# Mutating an antibody Fv against ribosomal protein uL23

The starting design is an antibody Fv whose heavy chain (HC) and light chain (LC) both rest against large ribosomal subunit protein uL23. All structures and changes in binding described here are computed, not measured.

Target: MDAKINYPVISEKAVNMIETQNKITFIVTKDATKPEVKKAVEDRYKVKVEKVNMLRDMNGRKKAIVKLTKEFKASELASKIGMI

Starting design: VH: EVQLQQSGTVLARPGASVKMSCEASGYTFTDYYFHWVKQRPGQGLEWIGAIYLESGKTSYIQKFKGKAKLTAVTSTTSVYMELSSLTNEDSAVYYCTLSIFINNVLYWGQGTLVTVSA VL: EIVLTQSPVTLSVTPGDSVSLSCRASRDVDGLLHWFQQTSHESPRLLIKYISRRASGIPSRFSGSGSGTDFTLSINSVETEDFGMYFCQQSLGLPLTFGGGTKLEIK

Predicted starting complex, target first:
């Protein structure tokens, strides 16, 4: 259970990014780093990650915006993991 | 689509143990959290504990520590719950449930009825 | 432990009525609030996930709303198959907890 990923963000903005930007947004652990999130997503879901952007929201939760490479559709992954 | 198949009805005597199973299919990733939920007749739902399939790591509500034991077999995507020292209070339907993330929605099995009687 | 309190305990209605079921959490659950239906002798069925998102195959007469600690499941024009138990559930933290349920029954 070295999962650095807690749960997906299901806001209107986050869901829109799945279709328009090939990005899935997760709430991650406080100590998660970009390389750790990239590896966790790639290993667990058998996709390739182009980049990870990290930020904190107003409640101090750490978000990771994960962009998949063009060979992988974020919408397909999001559907498989119950986001949409 | 994820499907959960639970083992059949159990009739048991007080003081005995019972072991029930739950097998998942239809999902190819290994990030399954299996949760077990108890429901007595005409009553609400009570979370017992969870097991992470890949690691076998468990978490239990205090009431069920030492009472319930969860184990997992990754090759068959299966989990087991053993209840020990059965009493009439253990007579219930036990649901196996699954979430992809620990904080995600639950998928439900069909339930296993356990009846404890002398 | 996050306590979920549902009200009313029982709702008696005639088919065609519209109803609202309440769920109140002991703290903010970060949008991780879900609704399940349980008809007699069956396992719970997911109706609404993440406050307001209908699960696949759920009729549009079911809707969810709310924020913070107060949440509502609405059923517009109740049908005969809708009678049964309704539970809210939070997934923010362990232990996962459920509301005590609201029984929707025919008047």
């Amino acid at each position: 259970m070295d999962a650095k990923i807690n749960y997906p963000v299901i806001s209107e903005k986050a869901v829109n990014m799945i279709e328009t930007q090939n990005k899935i947004t997760f709430i991650v652990t406080k100590d998660a780093t970009k390389p750790e999130v990239k590896k966790a997503v790639e290993d667990r879901y058998k996709v390739k990650v182009e980049k990870v952007n990290m930020l904190r929201d107003m409640n101090g939760r750490k978000k990771a915006i994960v962009k998949l490479t063009k060979e992988f559709k974020a919408s397909e992954l999001a559907s498989k993991i119950g986001m949409i | 689509e994820v499907q959960l198949q639970q083992s059949g009805t159990v009739l048991a005597r007080p003081g005995a143990s019972v072991k029930m199973s739950c097998e998942a299919s239809g999902y190819t990733f290994t990030d399954y959290y299996f949760h077990w939920v108890k429901q007595r007749p005409g009553q609400g739902l009570e979370w017992i504990g969870a097991i992470y399939l890949e690691s076998g790591k468990t978490s239990y509500i205090q009431k069920f520590k030492g009472k319930a034991k969860l184990t997992a077999v990754t090759s068959t995507t299966s989990v087991y719950m053993e209840l020990s020292s059965l009493t009439n209070e253990d007579s219930a339907v036990y649901y196996c449930t699954l979430s992809i993330f620990i904080n995600n929605v639950l998928y439900w099995g069909q339930g296993t009825l356990v009846t404890v009687s002398a | 432990e996050i306590v979920l309190t549902q009200s009313p305990v029982t709702l008696s209605v005639t088919p065609g009525d519209s109803v609202s079921l309440s769920c109140r959490a002991s703290r903010d659950v970060d949008g991780l609030l879900h609704w399940f239906q349980q008809t007699s002798h069956e396992s719970p069925r997911l109706l609404i996930k993440y406050i307001s998102r209908r699960a696949s195959g759920i009729p549009s007469r079911f809707s969810g709303s709310g924020s913070g600690t107060d949440f509502t499941l609405s059923i517009n024009s109740v049908e005969t198959e809708d009678f049964g138990m309704y539970f809210c559930q939070q997934s923010l933290g362990l232990p996962l907890t459920f509301g005590g349920g609201t029984k929707l029954e025919i008047k």

Numbering runs sequentially along each chain, not by an antibody scheme. Binder residues carry HC or LC; all others belong to the target.

In CDR-H1, HC Phe29 lies against the helical residues Tyr45, Leu77, Lys80 and Ile81, while HC Asp31 meets Arg44 and Tyr45. From CDR-H3, HC Phe101 reaches Ile5, Tyr7, Pro8, Phe26 and Ile81. LC Asp30 hydrogen-bonds to Tyr7 and forms a salt bridge with Arg61, and CDR-L2 covers Ile10. Each mutant is built from, and compared with, the best design so far, called the incumbent.

## Leucine at HC 29, methionine at LC 32

With leucine in place of HC Phe29 and methionine in place of LC Leu32, predicted affinity is lower than the incumbent's. The mutant has no reliable pose. Leucine may cover the helical patch less fully than the ring does, but the change to LC Leu32, which rests on Tyr7, could equally be responsible.

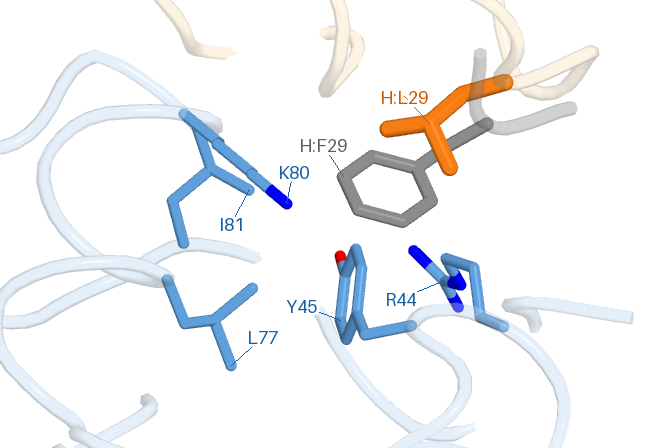
Leucine in place of HC Phe29 near Tyr45, Leu77, Lys80 and Ile81, with the old side chain gray, the new one orange and target residues blue. Each close-up shows one of several predicted models, with close polar atoms joined by dashes; the text goes by what most predictions agree on, which may be fewer bonds.

## Leucine at HC 27, proline at HC 100, aspartate at LC 53

Putting leucine in place of HC Tyr27, proline in place of HC Ile100 and aspartate in place of LC Arg53 yields a looser predicted binder. The original residues respectively graze Lys80 and Ile81, press on Ile81, and lean on Ile10. Proline constrains a loop and aspartate suits a nonpolar neighbour poorly, but without a dependable pose the cause stays open.

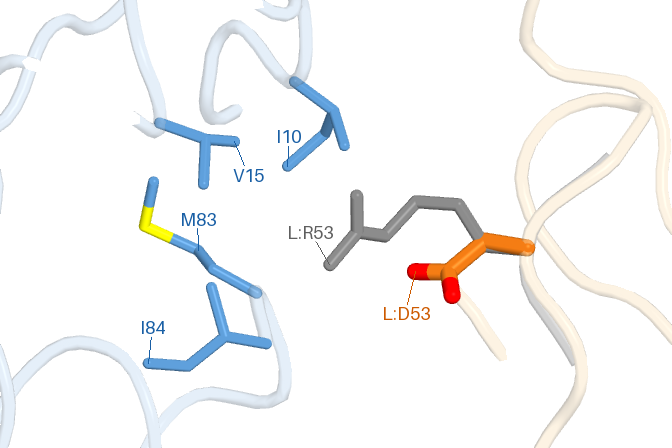
Aspartate in place of LC Arg53 near Ile10 and Val15, with the mutant laid onto the earlier pose.

## Tyrosine at LC 53

With tyrosine in place of LC Arg53, the binder is predicted to underperform the incumbent. No convincing pose emerges. Arginine's flexible stem may fit against Ile10 in a way a rigid ring cannot.

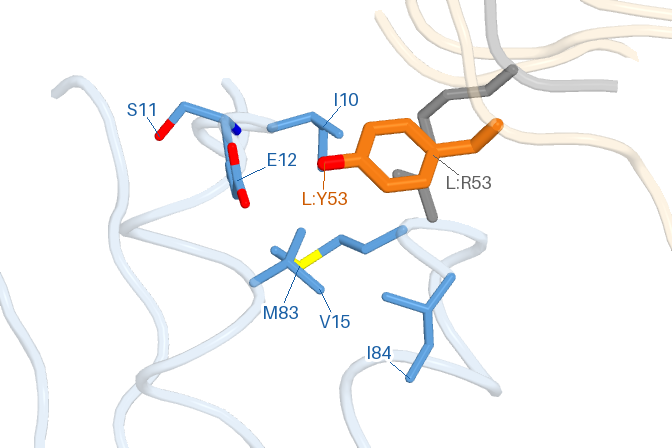
Tyrosine in place of LC Arg53, beside Ile10, Glu12 and Val15.

## Arginine at HC 101

Here the binder carries arginine in place of HC Phe101 and roughly matches the incumbent in predicted binding. The ring's nonpolar contacts give way to hydrogen bonds with the backbone of Asp2 and Ile5. The pose shifts, and HC Glu54 gains a salt bridge with Arg44. Polar gains seem to offset lost packing, and the mutation is not kept.

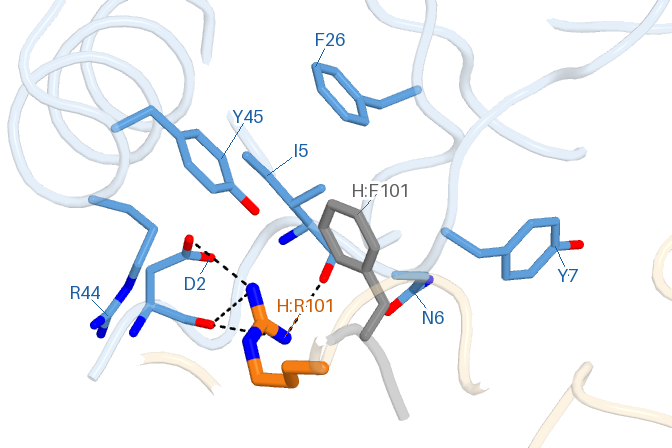
Arginine in place of HC Phe101, with Asp2, Ile5, Tyr7 and Phe26.

## Serine at HC 101, tyrosine at LC 32

Serine in place of HC Phe101, with tyrosine in place of LC Leu32, lowers predicted affinity. The pose is uncertain. Serine is probably too short for either phenylalanine's packing or arginine's hydrogen bonds, though tyrosine may also crowd Tyr7.

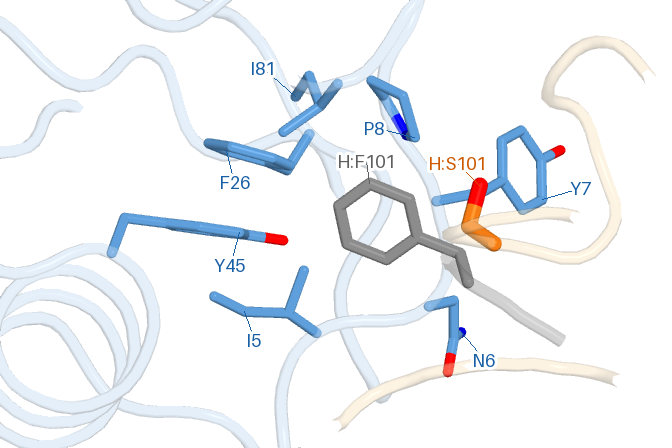
Serine in place of HC Phe101, near Ile5, Pro8, Phe26 and Ile81.

## Glycine at HC 101, isoleucine at HC 103

Glycine in place of HC Phe101 and isoleucine in place of HC Asn103 together give a looser binder in the model, with no trustworthy pose. Both original residues touch Tyr7. Glycine removes a side chain and adds flexibility, a plausible cost that cannot be separated from isoleucine's effect.

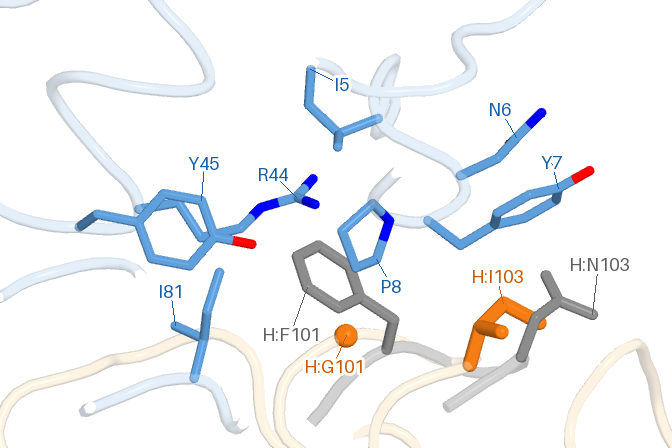
Glycine in place of HC Phe101 and isoleucine in place of HC Asn103, near Tyr7, Pro8 and Ile81.

## Methionine at HC 31

With methionine in place of HC Asp31, predicted binding about equals the incumbent's. Methionine still lies against Arg44 but gives up the contact and hydrogen bond with Tyr45, while LC Lys49 gains a bond to the Ile84 backbone. The acid appears dispensable in this pose, but the starting design remains the incumbent.

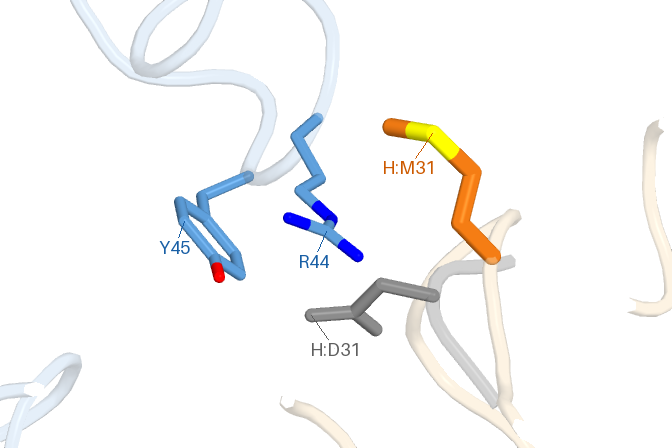
Methionine in place of HC Asp31, beside Arg44 and Tyr45.

## Leucine at HC 104

This mutant carries leucine in place of HC Asn104 and is predicted to outperform the incumbent. Asparagine's hydrogen bond to the Ile81 backbone is exchanged for packing on Pro8 and Ile10, whose nonpolar surfaces plausibly suit leucine better. HC Asn103, LC Lys49 and LC Tyr50 find new backbone hydrogen bonds, although LC Asp30 loses its bond to Tyr7 and LC Leu32 leaves that ring. The mutant becomes the incumbent.

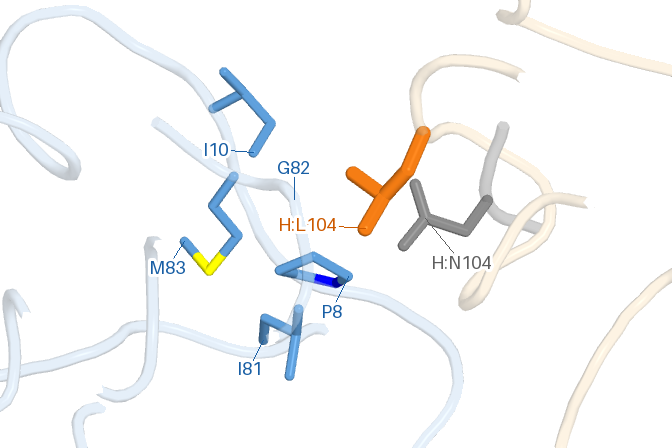
Leucine in place of HC Asn104, with Pro8, Ile10 and Ile81.

## Aspartate at HC 28, arginine at HC 52

With aspartate in place of HC Thr28 and arginine in place of HC Tyr52, computed affinity falls. HC Thr28 has no steady partner, whereas aspartate forms a salt bridge with Lys80. Arginine keeps tyrosine's contact with Met1 but brings positive charge close to Arg44, and the pose shifts. A new salt bridge does not guarantee a net gain.

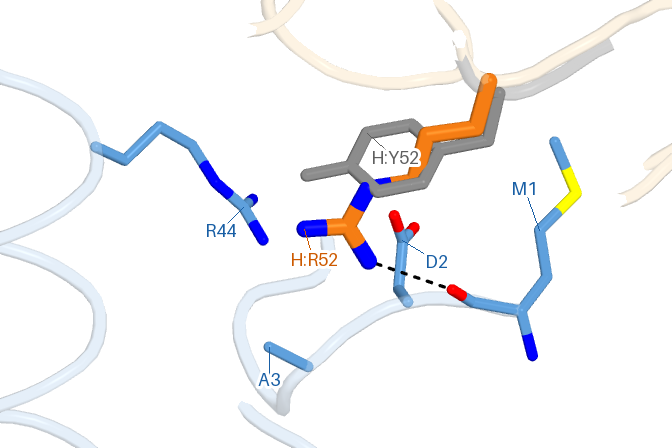
Arginine in place of HC Tyr52 near Met1 and Arg44, with the old binder laid onto the new pose.

## Leucine at HC 101, phenylalanine at HC 104, leucine at HC 107

Leucine in place of HC Phe101, phenylalanine in place of HC Leu104 and leucine in place of HC Tyr107 yield a far looser predicted binder. In the incumbent, the first two both rest on Pro8, while HC Tyr107 only brushes Gly82. No reliable pose remains, suggesting that nonpolar residues are not freely interchangeable across this loop.

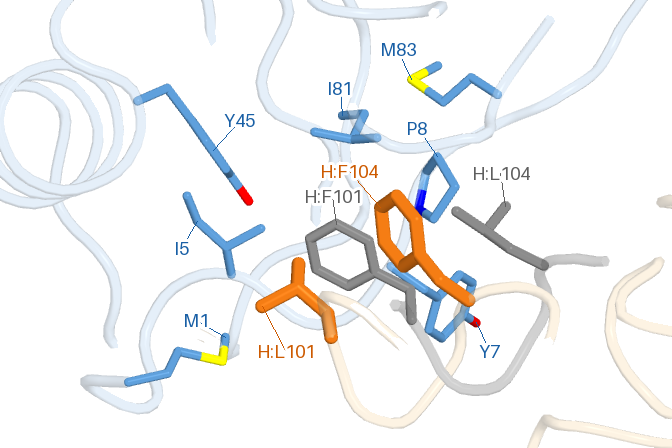
Leucine in place of HC Phe101 and phenylalanine in place of HC Leu104, near Tyr7, Pro8 and Ile81.

## Arginine at HC 52

With only arginine in place of HC Tyr52, the binder is expected to underperform the incumbent. It again keeps Met1 and approaches Arg44. As the pose shifts, HC Asp31 leaves Arg44, HC Phe101 leaves Asn6 and HC Asn103 leaves Tyr7. The light chain recovers its Tyr7 contacts, but repulsion and lost packing probably outweigh them in this setting.

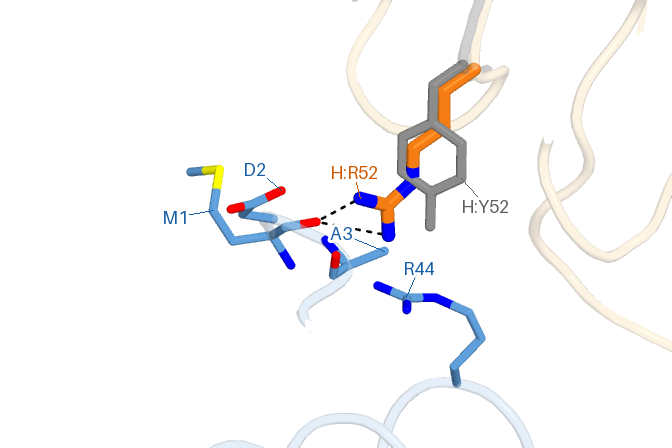
Arginine in place of HC Tyr52 near Met1, Asp2 and Arg44, with the old binder laid onto the new pose.

## Aspartate at HC 52, asparagine at HC 104

Here aspartate in place of HC Tyr52 joins asparagine in place of HC Leu104, and predicted binding is far weaker. The pose is unresolved. Restoring asparagine undoes the earlier gain at Pro8 and Ile10, and aspartate removes the ring that meets Met1. Any attraction to Arg44 seemingly fails to compensate.

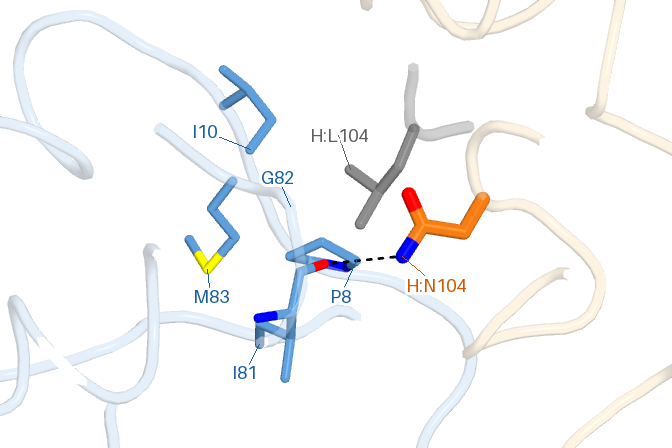
Asparagine in place of HC Leu104, with Pro8, Ile10 and Ile81.

## Methionine at HC 101

With methionine in place of HC Phe101, predicted affinity is lower. Methionine retains Ile5 and Pro8 but loses the ring's contacts with Asn6, Tyr7 and Tyr45. HC Leu104 also trades Ile10 for Ile81, and HC Asn103 loses its bond to the Pro8 backbone. In this pose, the slimmer side chain seems to cover too little.

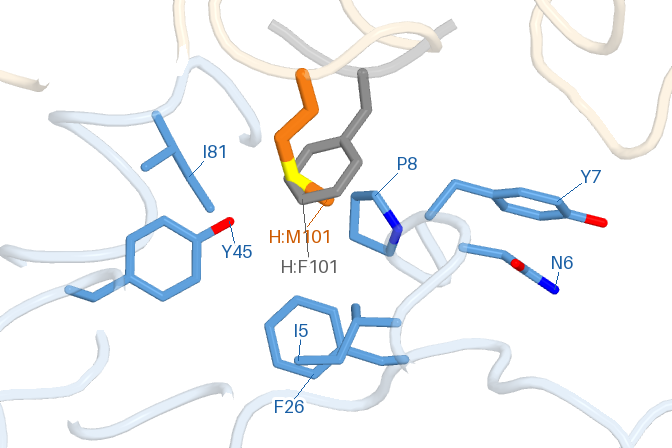
Methionine in place of HC Phe101, among Ile5, Tyr7, Pro8 and Tyr45.

## Alanine at LC 32, tyrosine at LC 53

Alanine in place of LC Leu32 and tyrosine in place of LC Arg53 yield a looser modelled binder. In the incumbent, these positions sit against Ile10 and Val15 respectively; their replacements make only glancing contact. HC Leu104 loses Ile10 too, so thinner coverage of this nonpolar patch is a likely explanation.

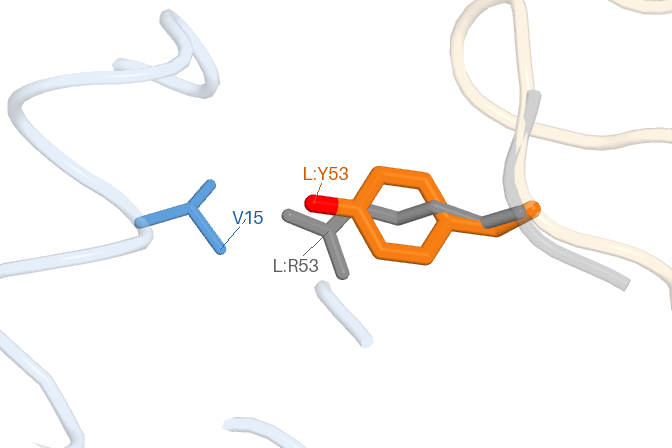
Tyrosine in place of LC Arg53, beside Val15.

## Serine at HC 51, arginine at HC 52, methionine at HC 101

With serine in place of HC Ile51, arginine in place of HC Tyr52 and methionine in place of HC Phe101, the binder is predicted to outperform the incumbent. The pose shifts, and methionine now nestles against Pro8, Phe26 and Ile81. HC Tyr33 gains Met1 and Arg44, and the HC Ile100 backbone hydrogen-bonds to Arg44, although HC Leu104 leaves Pro8.

Arginine remains near the like charge of Arg44, and serine just grazes Met1, where isoleucine has no steady contact. The arginine and methionine each lower predicted binding alone, and serine is never tested alone, so credit belongs to the combination. All three carry forward.

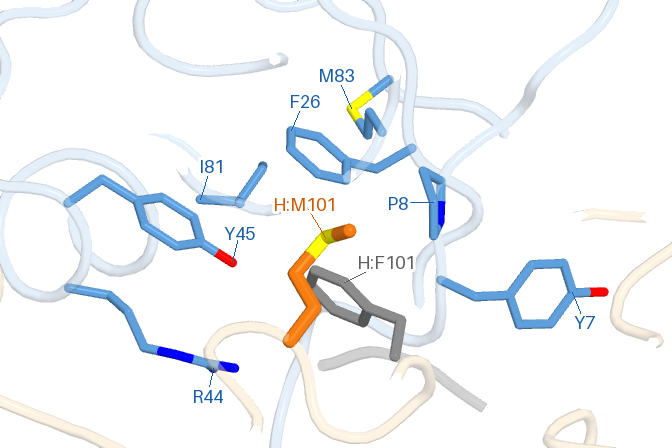
Methionine in place of HC Phe101, with Pro8, Phe26 and Ile81.

## Methionine at HC 106, serine at LC 31

This mutant carries methionine in place of HC Leu106 and serine in place of LC Gly31, and its predicted binding surpasses the incumbent's. Leucine only skims Lys80, Ile81 and Gly82, whereas methionine settles on Gly82, where the absent side chain allows a close approach. LC 31 has no steady target contact before or after, but serine could stiffen its loop. The effects are not separated, and both mutations are kept.

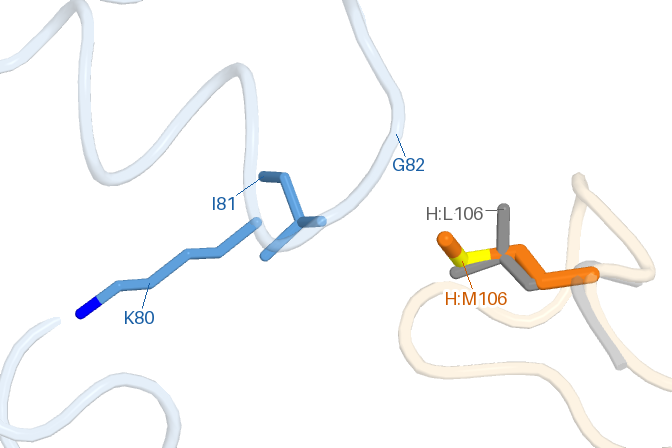
Methionine in place of HC Leu106, near Lys80, Ile81 and Gly82.

## Arginine at HC 31

With arginine in place of HC Asp31, predicted affinity is far lower, and no credible pose is found. The aspartate now forms a salt bridge with Arg44, so the mutation likely turns attraction into repulsion where HC Arg52 already adds positive charge. The earlier methionine is uncharged and is tolerated in a different pose.

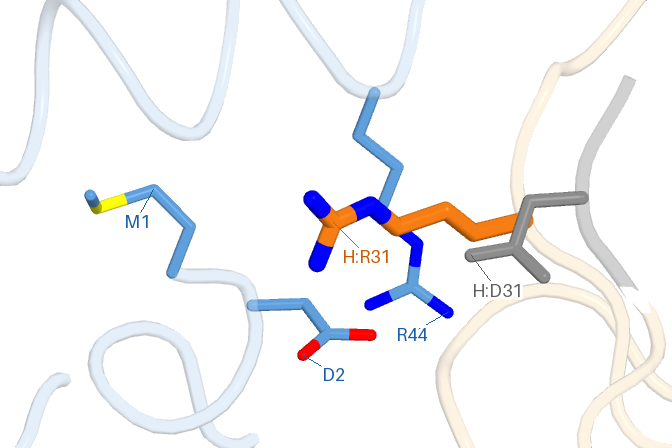
Arginine in place of HC Asp31, with Met1, Asp2 and Arg44.

## Tryptophan at LC 27, threonine at LC 50

Tryptophan in place of LC Arg27 and threonine in place of LC Tyr50 yield a far looser predicted binder with no settled pose. Tryptophan removes a like charge near Arg61, but threonine replaces a ring spanning Pro8, Ile10 and Met83. Losing that ring is the more plausible cause, though neither mutation is isolated.

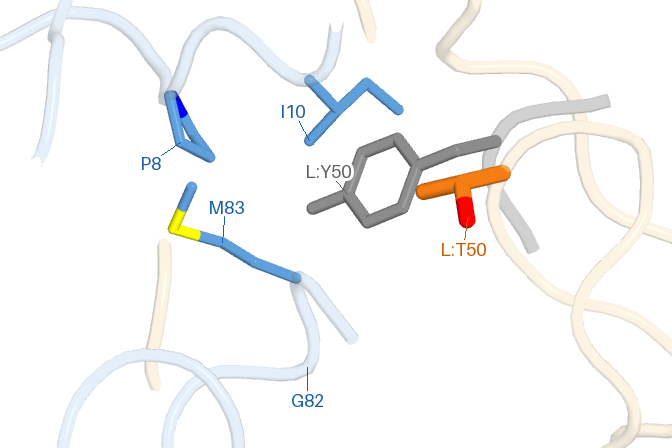
Threonine in place of LC Tyr50, near Pro8, Ile10 and Met83.

## The final design

The best design carries HC Ser51, HC Arg52, HC Met101, HC Leu104, HC Met106 and LC Ser31. It is predicted to bind far better than the start, with moderate confidence in the interface.

Final design: VH: EVQLQQSGTVLARPGASVKMSCEASGYTFTDYYFHWVKQRPGQGLEWIGASRLESGKTSYIQKFKGKAKLTAVTSTTSVYMELSSLTNEDSAVYYCTLSIMINLVMYWGQGTLVTVSA VL: EIVLTQSPVTLSVTPGDSVSLSCRASRDVDSLLHWFQQTSHESPRLLIKYISRRASGIPSRFSGSGSGTDFTLSINSVETEDFGMYFCQQSLGLPLTFGGGTKLEIK

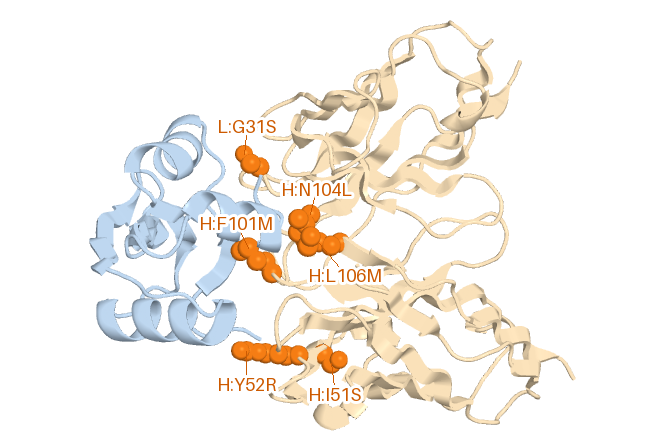
The whole final complex, with the target pale blue, the binder pale orange and side chains that differ from the start as orange spheres.

## What uL23 wants from a binder

The predictions favor substantial nonpolar side chains over Pro8, Ile10, Phe26 and the stretch from Ile81 to Met83. HC 101 suits phenylalanine or methionine, depending on its companions, and tolerates arginine in the starting design; mutants with serine or glycine there do worse. Leucine is favored over asparagine at HC 104, and it ends up beside HC Met106 on Gly82. The favored designs keep rings at HC 29, against Tyr45 and Leu77, and at LC 50, along with LC Leu32 near Tyr7 and LC Arg53 on Ile10 and Val15, although most evidence for these comes from combined mutations.

Around this packing, acids at HC 31 and LC 30 meet Arg44 and Arg61, and LC Lys49 bonds to the target's C-terminal backbone. The predictions argue against arginine at HC 31, tyrosine at LC 53 and thinner coverage of Ile10. Positive charge near Arg44 calls for caution: HC Arg52 appears in a favored design only alongside HC Ser51 and HC Met101.